A phenylalanine on a loop, next to a glycine, offers a prominent hydrophobic handle on this target, a small nuclear ribonucleoprotein from Nosema bombycis. The binder is an antibody Fv. All structures here are predicted, and every outcome comes from scoring their interfaces, with nothing measured.

Target sequence, possibly one domain of the protein: MKLSDIPNVENFLDKKVKIEITGGTVFIGTLKGYDGFVNVVLQNVTKPLYTDSQVVIKGKEIKSLDLIE

Starting antibody: VH: QVQLKQSGPGLVQPGGSLSITCTVSGFSLSGHNVHWVRQSPGKGLEWLGVIWFFGSSDYNTPFTSRLSINKDNSKSQVFFKMNSLQSNDTAIYYCARLGSPKSRYLLYWGQGTLVTVSA VL: DIQMTQSPVILSVSPGERVSFSCRASQSVSNYLHWYQQRTNGSPRLLIKYASTLESGIPSRFSGSGSGTDFTLSINSVESEDIADYYCQQSDDVPFTFGAGTKLELK

Co-folded model of the target and the binder:
Amino acid sequence: MKLSDIPNVENFLDKKVKIEITGGTVFIGTLKGYDGFVNVVLQNVTKPLYTDSQVVIKGKEIKSLDLIE
Amino acid sequence: QVQLKQSGPGLVQPGGSLSITCTVSGFSLSGHNVHWVRQSPGKGLEWLGVIWFFGSSDYNTPFTSRLSINKDNSKSQVFFKMNSLQSNDTAIYYCARLGSPKSRYLLYWGQGTLVTVSA
Amino acid sequence: DIQMTQSPVILSVSPGERVSFSCRASQSVSNYLHWYQQRTNGSPRLLIKYASTLESGIPSRFSGSGSGTDFTLSINSVESEDIADYYCQQSDDVPFTFGAGTKLELK
């Protein structure tokens, strides 16, 4: 995923997001940081269950990144 | 003022190891990726790897078995280590930073470290 | 890996002339193409970012154009301080890759 694919990502900081990666796994957590390669840091991850409270996801693996309420 | 300062030149024997410290100022390593690039007569400018803001590293394929990049955020230092050097590893080694955390262009470069591999 | 091909190897021009540097990528890099100047004994210096955006502090005689696979750096009136090597570099994906460079020299 490229940063141009999600032009509003700065507005997602500190908000709950849903990220689907290659292979179909879905992460739900609070977006705490990202870079120009769409590497992201999530905190308070609630999906998948039994996941570390902070997760790093590489932008290359991201299929979708969506704001959720 | 963003600055990247590299440890001084090295002479390495064939099969030896190279260690370079890149000391940064004017920014936090916890928020920025740091890239490593070398310049040699044989291959020109060559990207070696990156240490990501979250602390993991990625390496160019030819170097995965012999290159290690680590950092200490509290000391503002990035540590570059490469093993098993040969004569074609003679080059100027650079650490470099992108223009901003979200940009994709290398803007700030260290002064370079000349590494000579000789018998 | 994305291959970057620069041409020509050497450009020889007189002061005041316009000069163009060519860079081609083996696959589309969108606008993730950057140009660097390197003088003797110097570190690379960013001139143009994202194919066409002039970096702050770079003289306006420098310009860049192109997208996808074909890119051009231009100097509209060469000055003696422009004697250097010029490199293109893509950042569409890691590993970043550089062209072999074009040497600019004055007649």
């Amino acid at each position: 995923m490229k940063l141009s694919d999600i032009p509003n990502v700065e507005n997602f900081l500190d908000k709950k997001v849903k990220i689907e990666i290659t292979g179909g796994t879905v992460f739900i957590g609070t977006l705490k940081g990202y870079d120009g390669f769409v590497n992201v840091v999530l905190q308070n991850v609630t999906k998948p269950l039994y996941t570390d409270s902070q997760v790093v996801i590489k932008g290359k693996e991201i299929k979708s990144l969506d704001l959720i309420e | 003022q963003v600055q990247l300062k590299q440890s001084g030149p090295g002479l390495v024997q064939p099969g030896g190891s190279l260690s370079i410290t890149c000391t940064v100022s004017g920014f936090s390593l916890s928020g920025h990726n740091v890239h490593w690039v070398r310049q040699s007569p044989g291959k020109g400018l060559e990207w070696l790897g990156v240490i990501w803001f979250f602390g993991s590293s990625d390496y160019n394929t030819p170097f995965t078995s012999r290159l290690s990049i680590n950092k200490d955020n509290s000391k503002s230092q990035v540590f570059f280590k490469m093993n098993s050097l040969q004569s074609n590893d003679t080059a100027i080694y650079y650490c470099a930073r992108l223009g901003s955390p979200k940009s994709r262009y290398l803007l700030y470069w260290g002064q370079g470290t000349l590494v000579t591999v000789s018998a | 890996d994305i291959q970057m091909t620069q041409s020509p190897v050497i450009l020889s021009v007189s002061p005041g002339e316009r000069v163009s540097f060519s860079c081609r990528a083996s696959q589309s890099v969108s606008n993730y193409l950057h140009w660097y100047q390197q003088r003797t004994n110097g570190s690379p210096r960013l001139l143009i970012k994202y194919a066409s955006t002039l970096e702050s502090g770079i003289p306006s005689r420098f310009s860049g154009s192109g997208s996808g696979t074909d890119f051009t750096l231009s100097i509209n009136s060469v000055e003696s301080e422009d004697i250097a090597d010029y490199y293109c570099q893509q950042s569409d994906d890691v590993p970043f890759t550089f062209g072999a460079g074009t040497k600019l020299e004055l007649k």

Heavy and light chain residues carry the prefixes H: and L:, while target residues have none. Numbering runs sequentially along each chain rather than following an antibody scheme.

In the starting model, that phenylalanine, Phe37, lies against H:Trp52, H:Arg104 and L:Phe96. Its neighbor Gly36 forms backbone hydrogen bonds with H:Pro101 and H:Arg104. H:Phe53 and H:Phe54 cover adjacent strands, and H:Asn33 hydrogen-bonds to Asp35. Salt bridges join H:Asp58 to Lys58, H:Lys102 to Glu10, and L:Asp92 to Lys2. Each trial mutates the parent sequence, meaning the best design so far.

## Trial 1: L:D92P

The mutation L:D92P is inferior by the score. In the parent sequence, L:Asp92 of CDR-L3 pairs with Lys2, in a loop near the target's N terminus. The proline variant yields no reliable model of the complex. Proline removes the charge and constrains the backbone, and either effect could be responsible. The parent sequence stays.

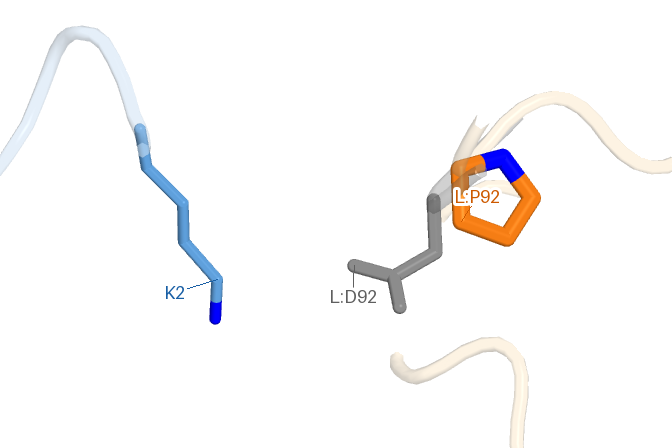
L:D92P beside Lys2, with the old side chain in gray, the new one in orange and the target in blue. Throughout, dashed lines are the polar contacts of just the one model drawn; some don't hold up in repeat predictions, and the text doesn't count them.

## Trial 2: L:Y32S and H:F54T

Together, H:F54T and L:Y32S give a design that is inferior by the score. H:Phe54 in CDR-H2 covers the strand residues Asn39 and Val56, whereas threonine reaches only Val56. In CDR-L1, L:Tyr32 rests against Lys2, but serine finds no lasting partner.

H:Trp52 and H:Phe53 pick up Asn39, and H:Ser57 gains a backbone hydrogen bond to Lys58. These gains apparently fail to repay the loss of two aromatic surfaces, and neither mutation is kept.

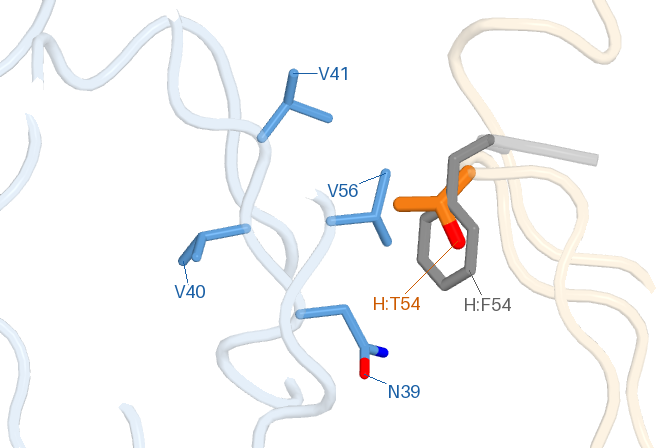
H:F54T with target residues Asn39, Val40, Val41 and Val56.

## Trial 3: H:R104F and L:V94L

With H:R104F and L:V94L, the variant proves inferior by the score. H:Arg104 in CDR-H3 lies against Phe37 and donates a hydrogen bond to the Gly36 backbone. Phenylalanine touches Lys2, Gly36 and Phe37, but has no polar group to make that bond.

In CDR-L3, leucine reaches Phe37 where valine had no stable contact. H:Lys102 also meets Leu3, and L:Asp92 adds a backbone hydrogen bond to Lys2. The lost bond to Gly36 may outweigh all this, although the pair cannot establish that. Both mutations are dropped.

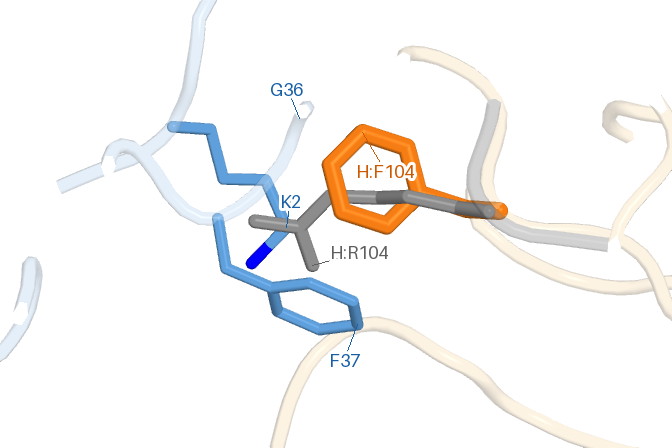
H:R104F with Lys2, Gly36 and Phe37 of the target.

## Trial 4: L:D92Y

By the score, L:D92Y is inferior to the parent sequence. Tyrosine still lies against Lys2, but the salt bridge is gone. A ring can cover a lysine's methylene groups without balancing its charge. Read with the proline result, this suggests that the carboxylate matters, and aspartate stays.

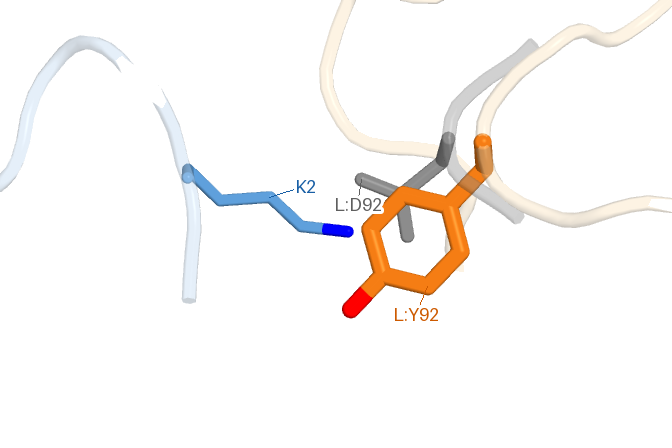
L:D92Y next to the target's Lys2.

## Trial 5: H:K102F and L:V94E

The pairing of H:K102F with L:V94E comes out inferior by the score. H:Lys102 in CDR-H3 runs along Tyr34 and forms a salt bridge with Glu10, and phenylalanine preserves only the Tyr34 contact. Neither valine nor glutamate at L:94 engages the target consistently. The missing positive charge is a plausible cause, though the added acid may contribute. The parent sequence is unchanged.

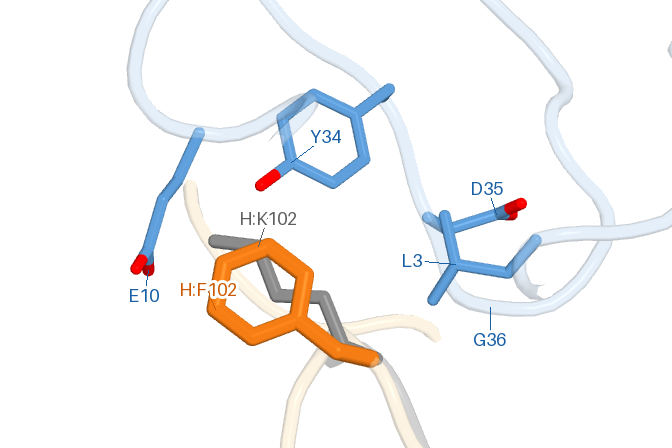
H:K102F among target residues Leu3, Glu10, Tyr34, Asp35 and Gly36.

## Trial 6: H:R104F

On its own, H:R104F is far inferior by the score. The arginine's contacts with Gly36 and Phe37 give way to a complex that cannot be modelled with confidence. This supports a role for the side-chain hydrogen bond. It also suggests that L:Leu94 cushioned the same mutation in trial 3, perhaps by touching Phe37. The mutation is not retained.

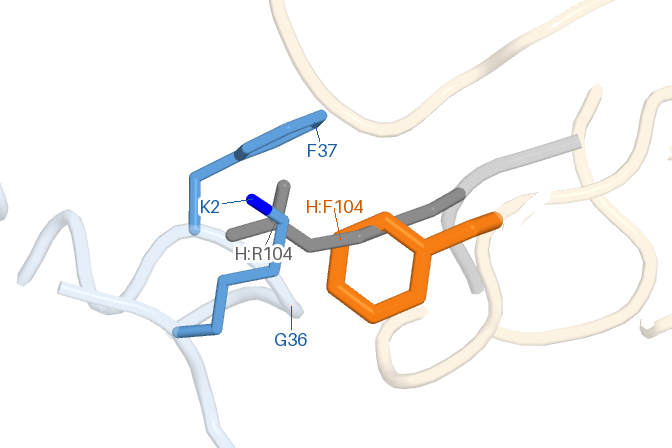
The single mutation H:R104F, shown with Lys2, Gly36 and Phe37.

## Trial 7: H:P101S and H:K102R

Combining H:P101S and H:K102R makes the design superior by the score. Serine keeps proline's main-chain hydrogen bond with Gly36. Arginine preserves both the Glu10 salt bridge and the contact with Tyr34, and adds a hydrogen bond to that tyrosine.

The extra bond could explain the gain, as could a less constrained CDR-H3 backbone, and this trial cannot separate them. Both mutations enter the parent sequence.

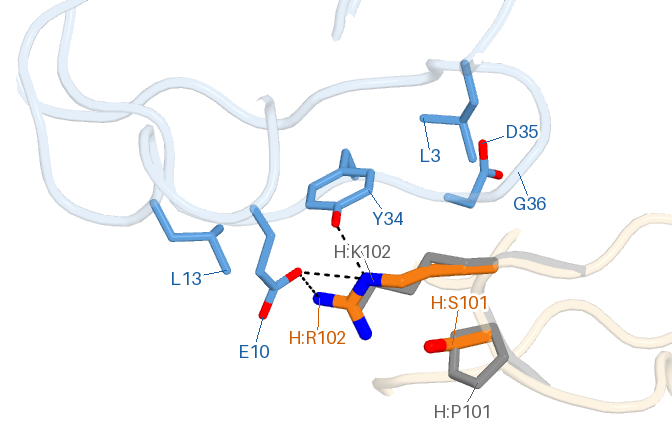
H:K102R and H:P101S with target residues Leu3, Glu10, Leu13, Tyr34, Asp35 and Gly36.

## Trial 8: H:W52Y and H:R102K

The mutations H:W52Y and H:R102K are jointly superior by the score. In CDR-H2, tryptophan lay against Phe37, whereas tyrosine leans on Lys58, a contact that H:Phe54 now gives up. The restored H:Lys102 stays alongside Tyr34 and hydrogen-bonds to its backbone, but the Glu10 salt bridge disappears.

These exchanges do not readily explain the gain, though they indicate that the salt bridge is dispensable in this setting. The parent sequence now carries H:Tyr52, H:Ser101 and H:Lys102.

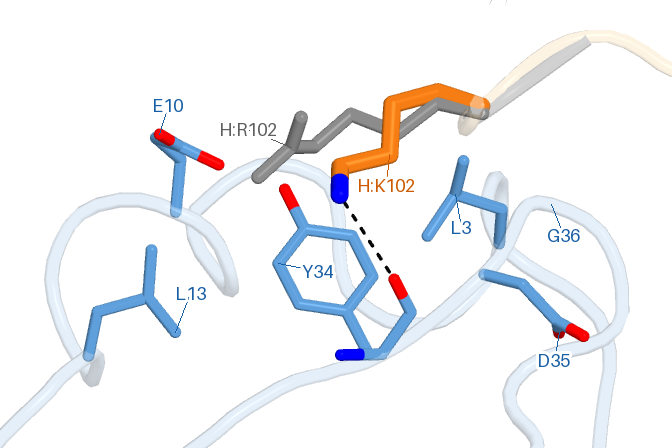
H:R102K with Leu3, Glu10, Leu13, Tyr34, Asp35 and Gly36 of the target.

## Trial 9: H:K102E and L:F96Y

A variant bearing H:K102E and L:F96Y is far inferior by the score. Glutamate touches Leu3 and Tyr34 and still makes a hydrogen bond to the latter, but it brings a negative charge close to Glu10. In CDR-L3, tyrosine meets Phe37 just as phenylalanine did.

Repulsion between the two acids is the most apparent explanation, although a cost from the added hydroxyl cannot be excluded. Neither mutation is carried forward.

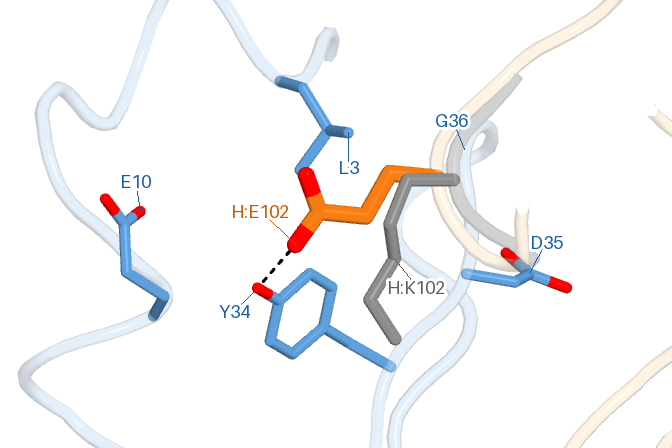
H:K102E near target residues Leu3, Glu10, Tyr34, Asp35 and Gly36.

## Trial 10: H:S101P

Restoring proline through H:S101P is inferior by the score. Serine's main chain hydrogen-bonds with Gly36, while proline here only grazes Asp35 and Gly36. The neighboring H:Lys102 also loses its bond to the Tyr34 backbone.

Proline did bond with Gly36 in the starting design, so it is not inherently incompatible. Its rigidity probably suits the present arrangement of the loop less well. Serine remains.

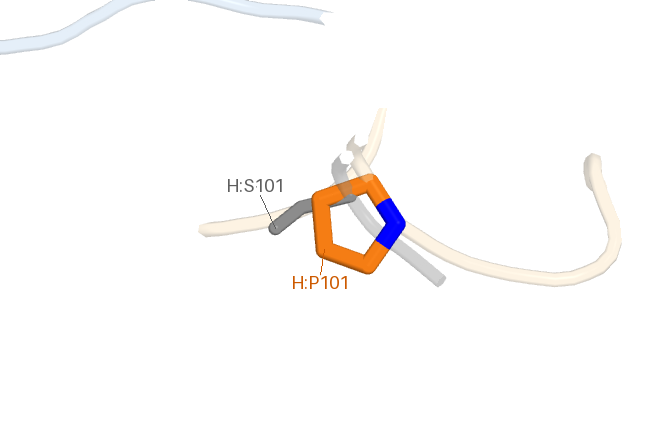
H:S101P, with no target residue close enough to be drawn.

## Trial 11: H:Y52T and H:F53Q

The score rates the combination of H:Y52T and H:F53Q far inferior. H:Phe53 spans a strand patch formed by Gly33, Tyr34, Asp35 and Val41, whereas glutamine merely brushes Asp35. Threonine gives up tyrosine's contact with Lys58 and only skims Asn39.

H:Phe54 takes over Gly33 and Tyr34, and H:Ser56 meets Val56, while a salt bridge between L:Asp93 and Lys60 is lost. Smaller polar side chains seem poor substitutes for these two rings, and both mutations are discarded.

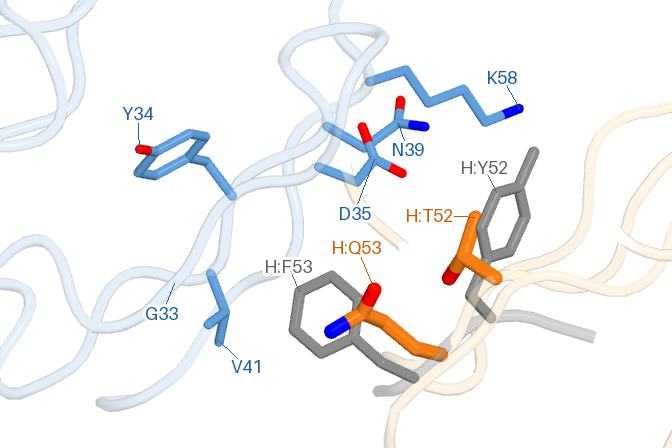
H:F53Q and H:Y52T with target residues Gly33, Tyr34, Asp35, Asn39, Val41 and Lys58.

## Trial 12: H:F53R and H:K102F

Introducing H:F53R with H:K102F leaves the design far inferior by the score. No dependable binding arrangement emerges, so the new contacts are unknown. The mutations remove the ring covering the strand patch and the lysine bonded to the Tyr34 backbone. Arginine may be too polar for a surface that includes Val41, but either change could be at fault. The parent sequence stands.

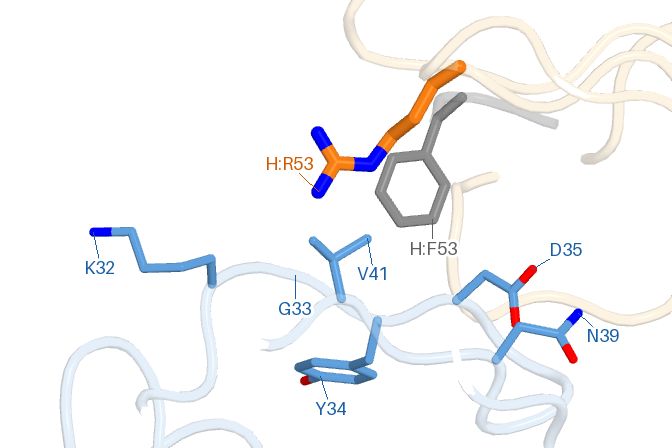
H:F53R laid onto the parent sequence's pose, with Lys32, Gly33, Tyr34, Asp35, Asn39 and Val41.

## Trial 13: L:F96P

The single mutation L:F96P is far inferior by the score. L:Phe96 sits against Phe37, while proline holds no consistent contact. The effects spread: H:Phe53 leaves Asp35, H:Lys102 loses its bond to the Tyr34 backbone, and L:Asp93 parts from Lys60.

The aromatic pairing may help seat the whole antibody, although proline could also distort CDR-L3. Phenylalanine is retained.

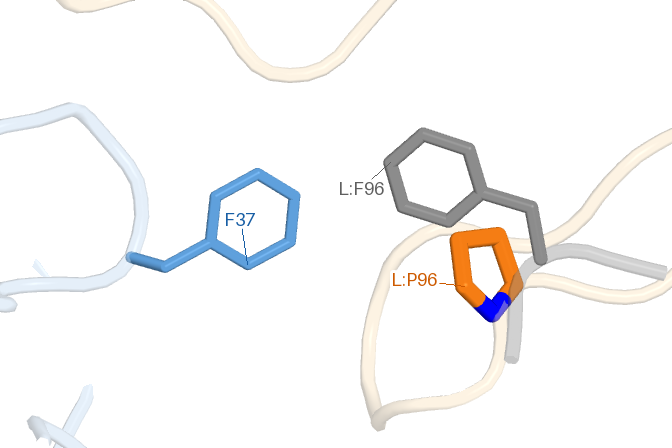
L:F96P beside the target's Phe37.

## Trial 14: H:R104Y

By the score, H:R104Y is superior to the parent sequence. Arginine bonds to the Gly36 backbone and touches Phe37, but its positive charge lies near that of Lys2. Tyrosine removes this pairing of like charges, fits against Lys2, Gly36 and Phe37, and hydrogen-bonds to the backbones of both Gly36 and the helical Leu3. H:Lys102 gains contact with Leu3, and L:Asp92 a backbone hydrogen bond to Lys2.

Phenylalanine showed similar packing and the same neighboring gains in trial 3, but without its own hydrogen bonds. The hydroxyl therefore seems to be the important difference, with the caveat that phenylalanine was tried in an earlier parent sequence. H:Tyr104 is carried forward.

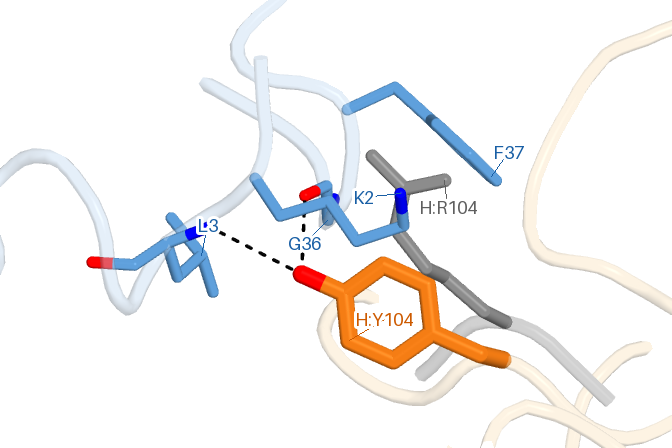
H:R104Y with target residues Lys2, Leu3, Gly36 and Phe37.

## Trial 15: H:S101T and L:Y32I

Taken together, H:S101T and L:Y32I are inferior by the score. Threonine maintains the main-chain bond with Gly36, and isoleucine still touches Lys2, so the contacts do not explain the decline. A branched side chain might constrain CDR-H3, or isoleucine might cover the lysine less well than a flat ring. Neither is adopted.

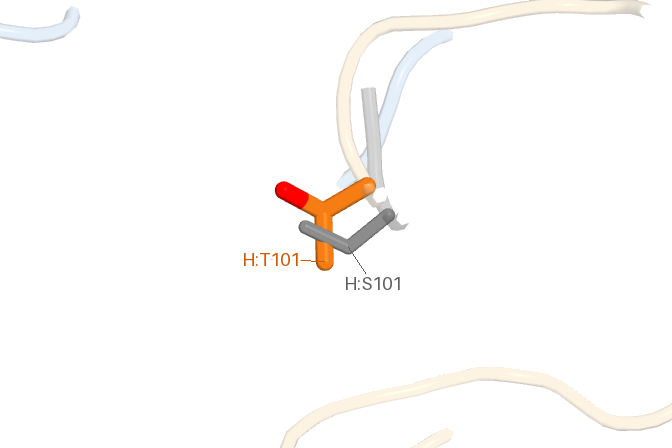
H:S101T, shown without target residues because none lies near enough.

## Trial 16: H:F53I and L:Y32E

The design with H:F53I and L:Y32E ranks far inferior by the score, and its placement on the target is too uncertain to interpret. Isoleucine is hydrophobic but lacks the broad face that H:Phe53 lays across Gly33, Tyr34, Asp35 and Val41. Glutamate could in principle pair with Lys2, but it removes the ring that rests there. Their separate costs are unknown, and the parent sequence is kept.

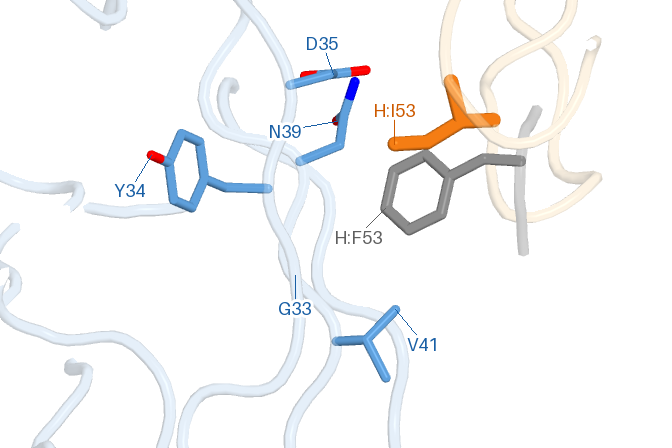
H:F53I with target residues Gly33, Tyr34, Asp35, Asn39 and Val41.

## The resulting design and its site

The best design is that of trial 14, which carries H:W52Y, H:P101S and H:R104Y. It is far superior to the start by the score, and its interface is predicted with confidence.

Final antibody: VH: QVQLKQSGPGLVQPGGSLSITCTVSGFSLSGHNVHWVRQSPGKGLEWLGVIYFFGSSDYNTPFTSRLSINKDNSKSQVFFKMNSLQSNDTAIYYCARLGSSKSYYLLYWGQGTLVTVSA VL: DIQMTQSPVILSVSPGERVSFSCRASQSVSNYLHWYQQRTNGSPRLLIKYASTLESGIPSRFSGSGSGTDFTLSINSVESEDIADYYCQQSDDVPFTFGAGTKLELK

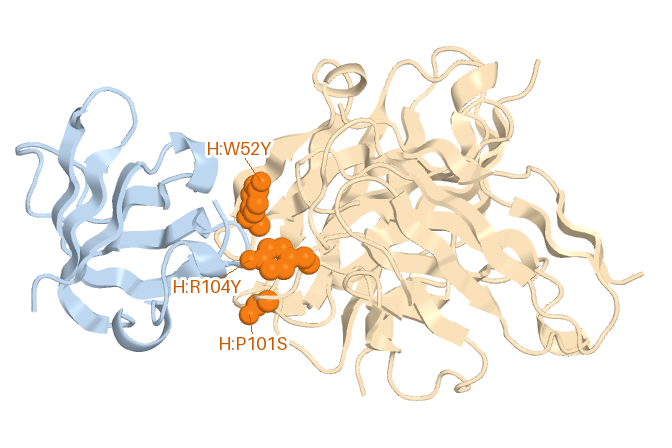
The final complex, with the target in pale blue, the antibody in pale orange and side chains that differ from the start as orange spheres.

Around Gly36 and Phe37, the predictions favor aromatic packing combined with hydrogen bonds to the target backbone. L:Phe96 meets Phe37, H:Tyr104 adds a ring with a hydroxyl, and a small serine at H:101 suits the main-chain bond to Gly36. Lys2 is best served by an acid at L:92 and, apparently, a ring at L:32.

Across the strands, the models favor phenylalanines at H:53 and H:54, although these were only replaced alongside other mutations. A long basic side chain at H:102 lies along Leu3 and Tyr34. H:Asn33 and H:Asp58 supply polar links to Asp35 and Lys58, but were never varied. H:Tyr52 makes no clear contact in the final model, so its role remains uncertain.

The predictions argue against an acid near Glu10, a ring without a hydrogen-bond donor at H:104, and the loss of aromatic cover over the strands. They also disfavor proline at L:92, L:96 and, in the later loop arrangement, H:101.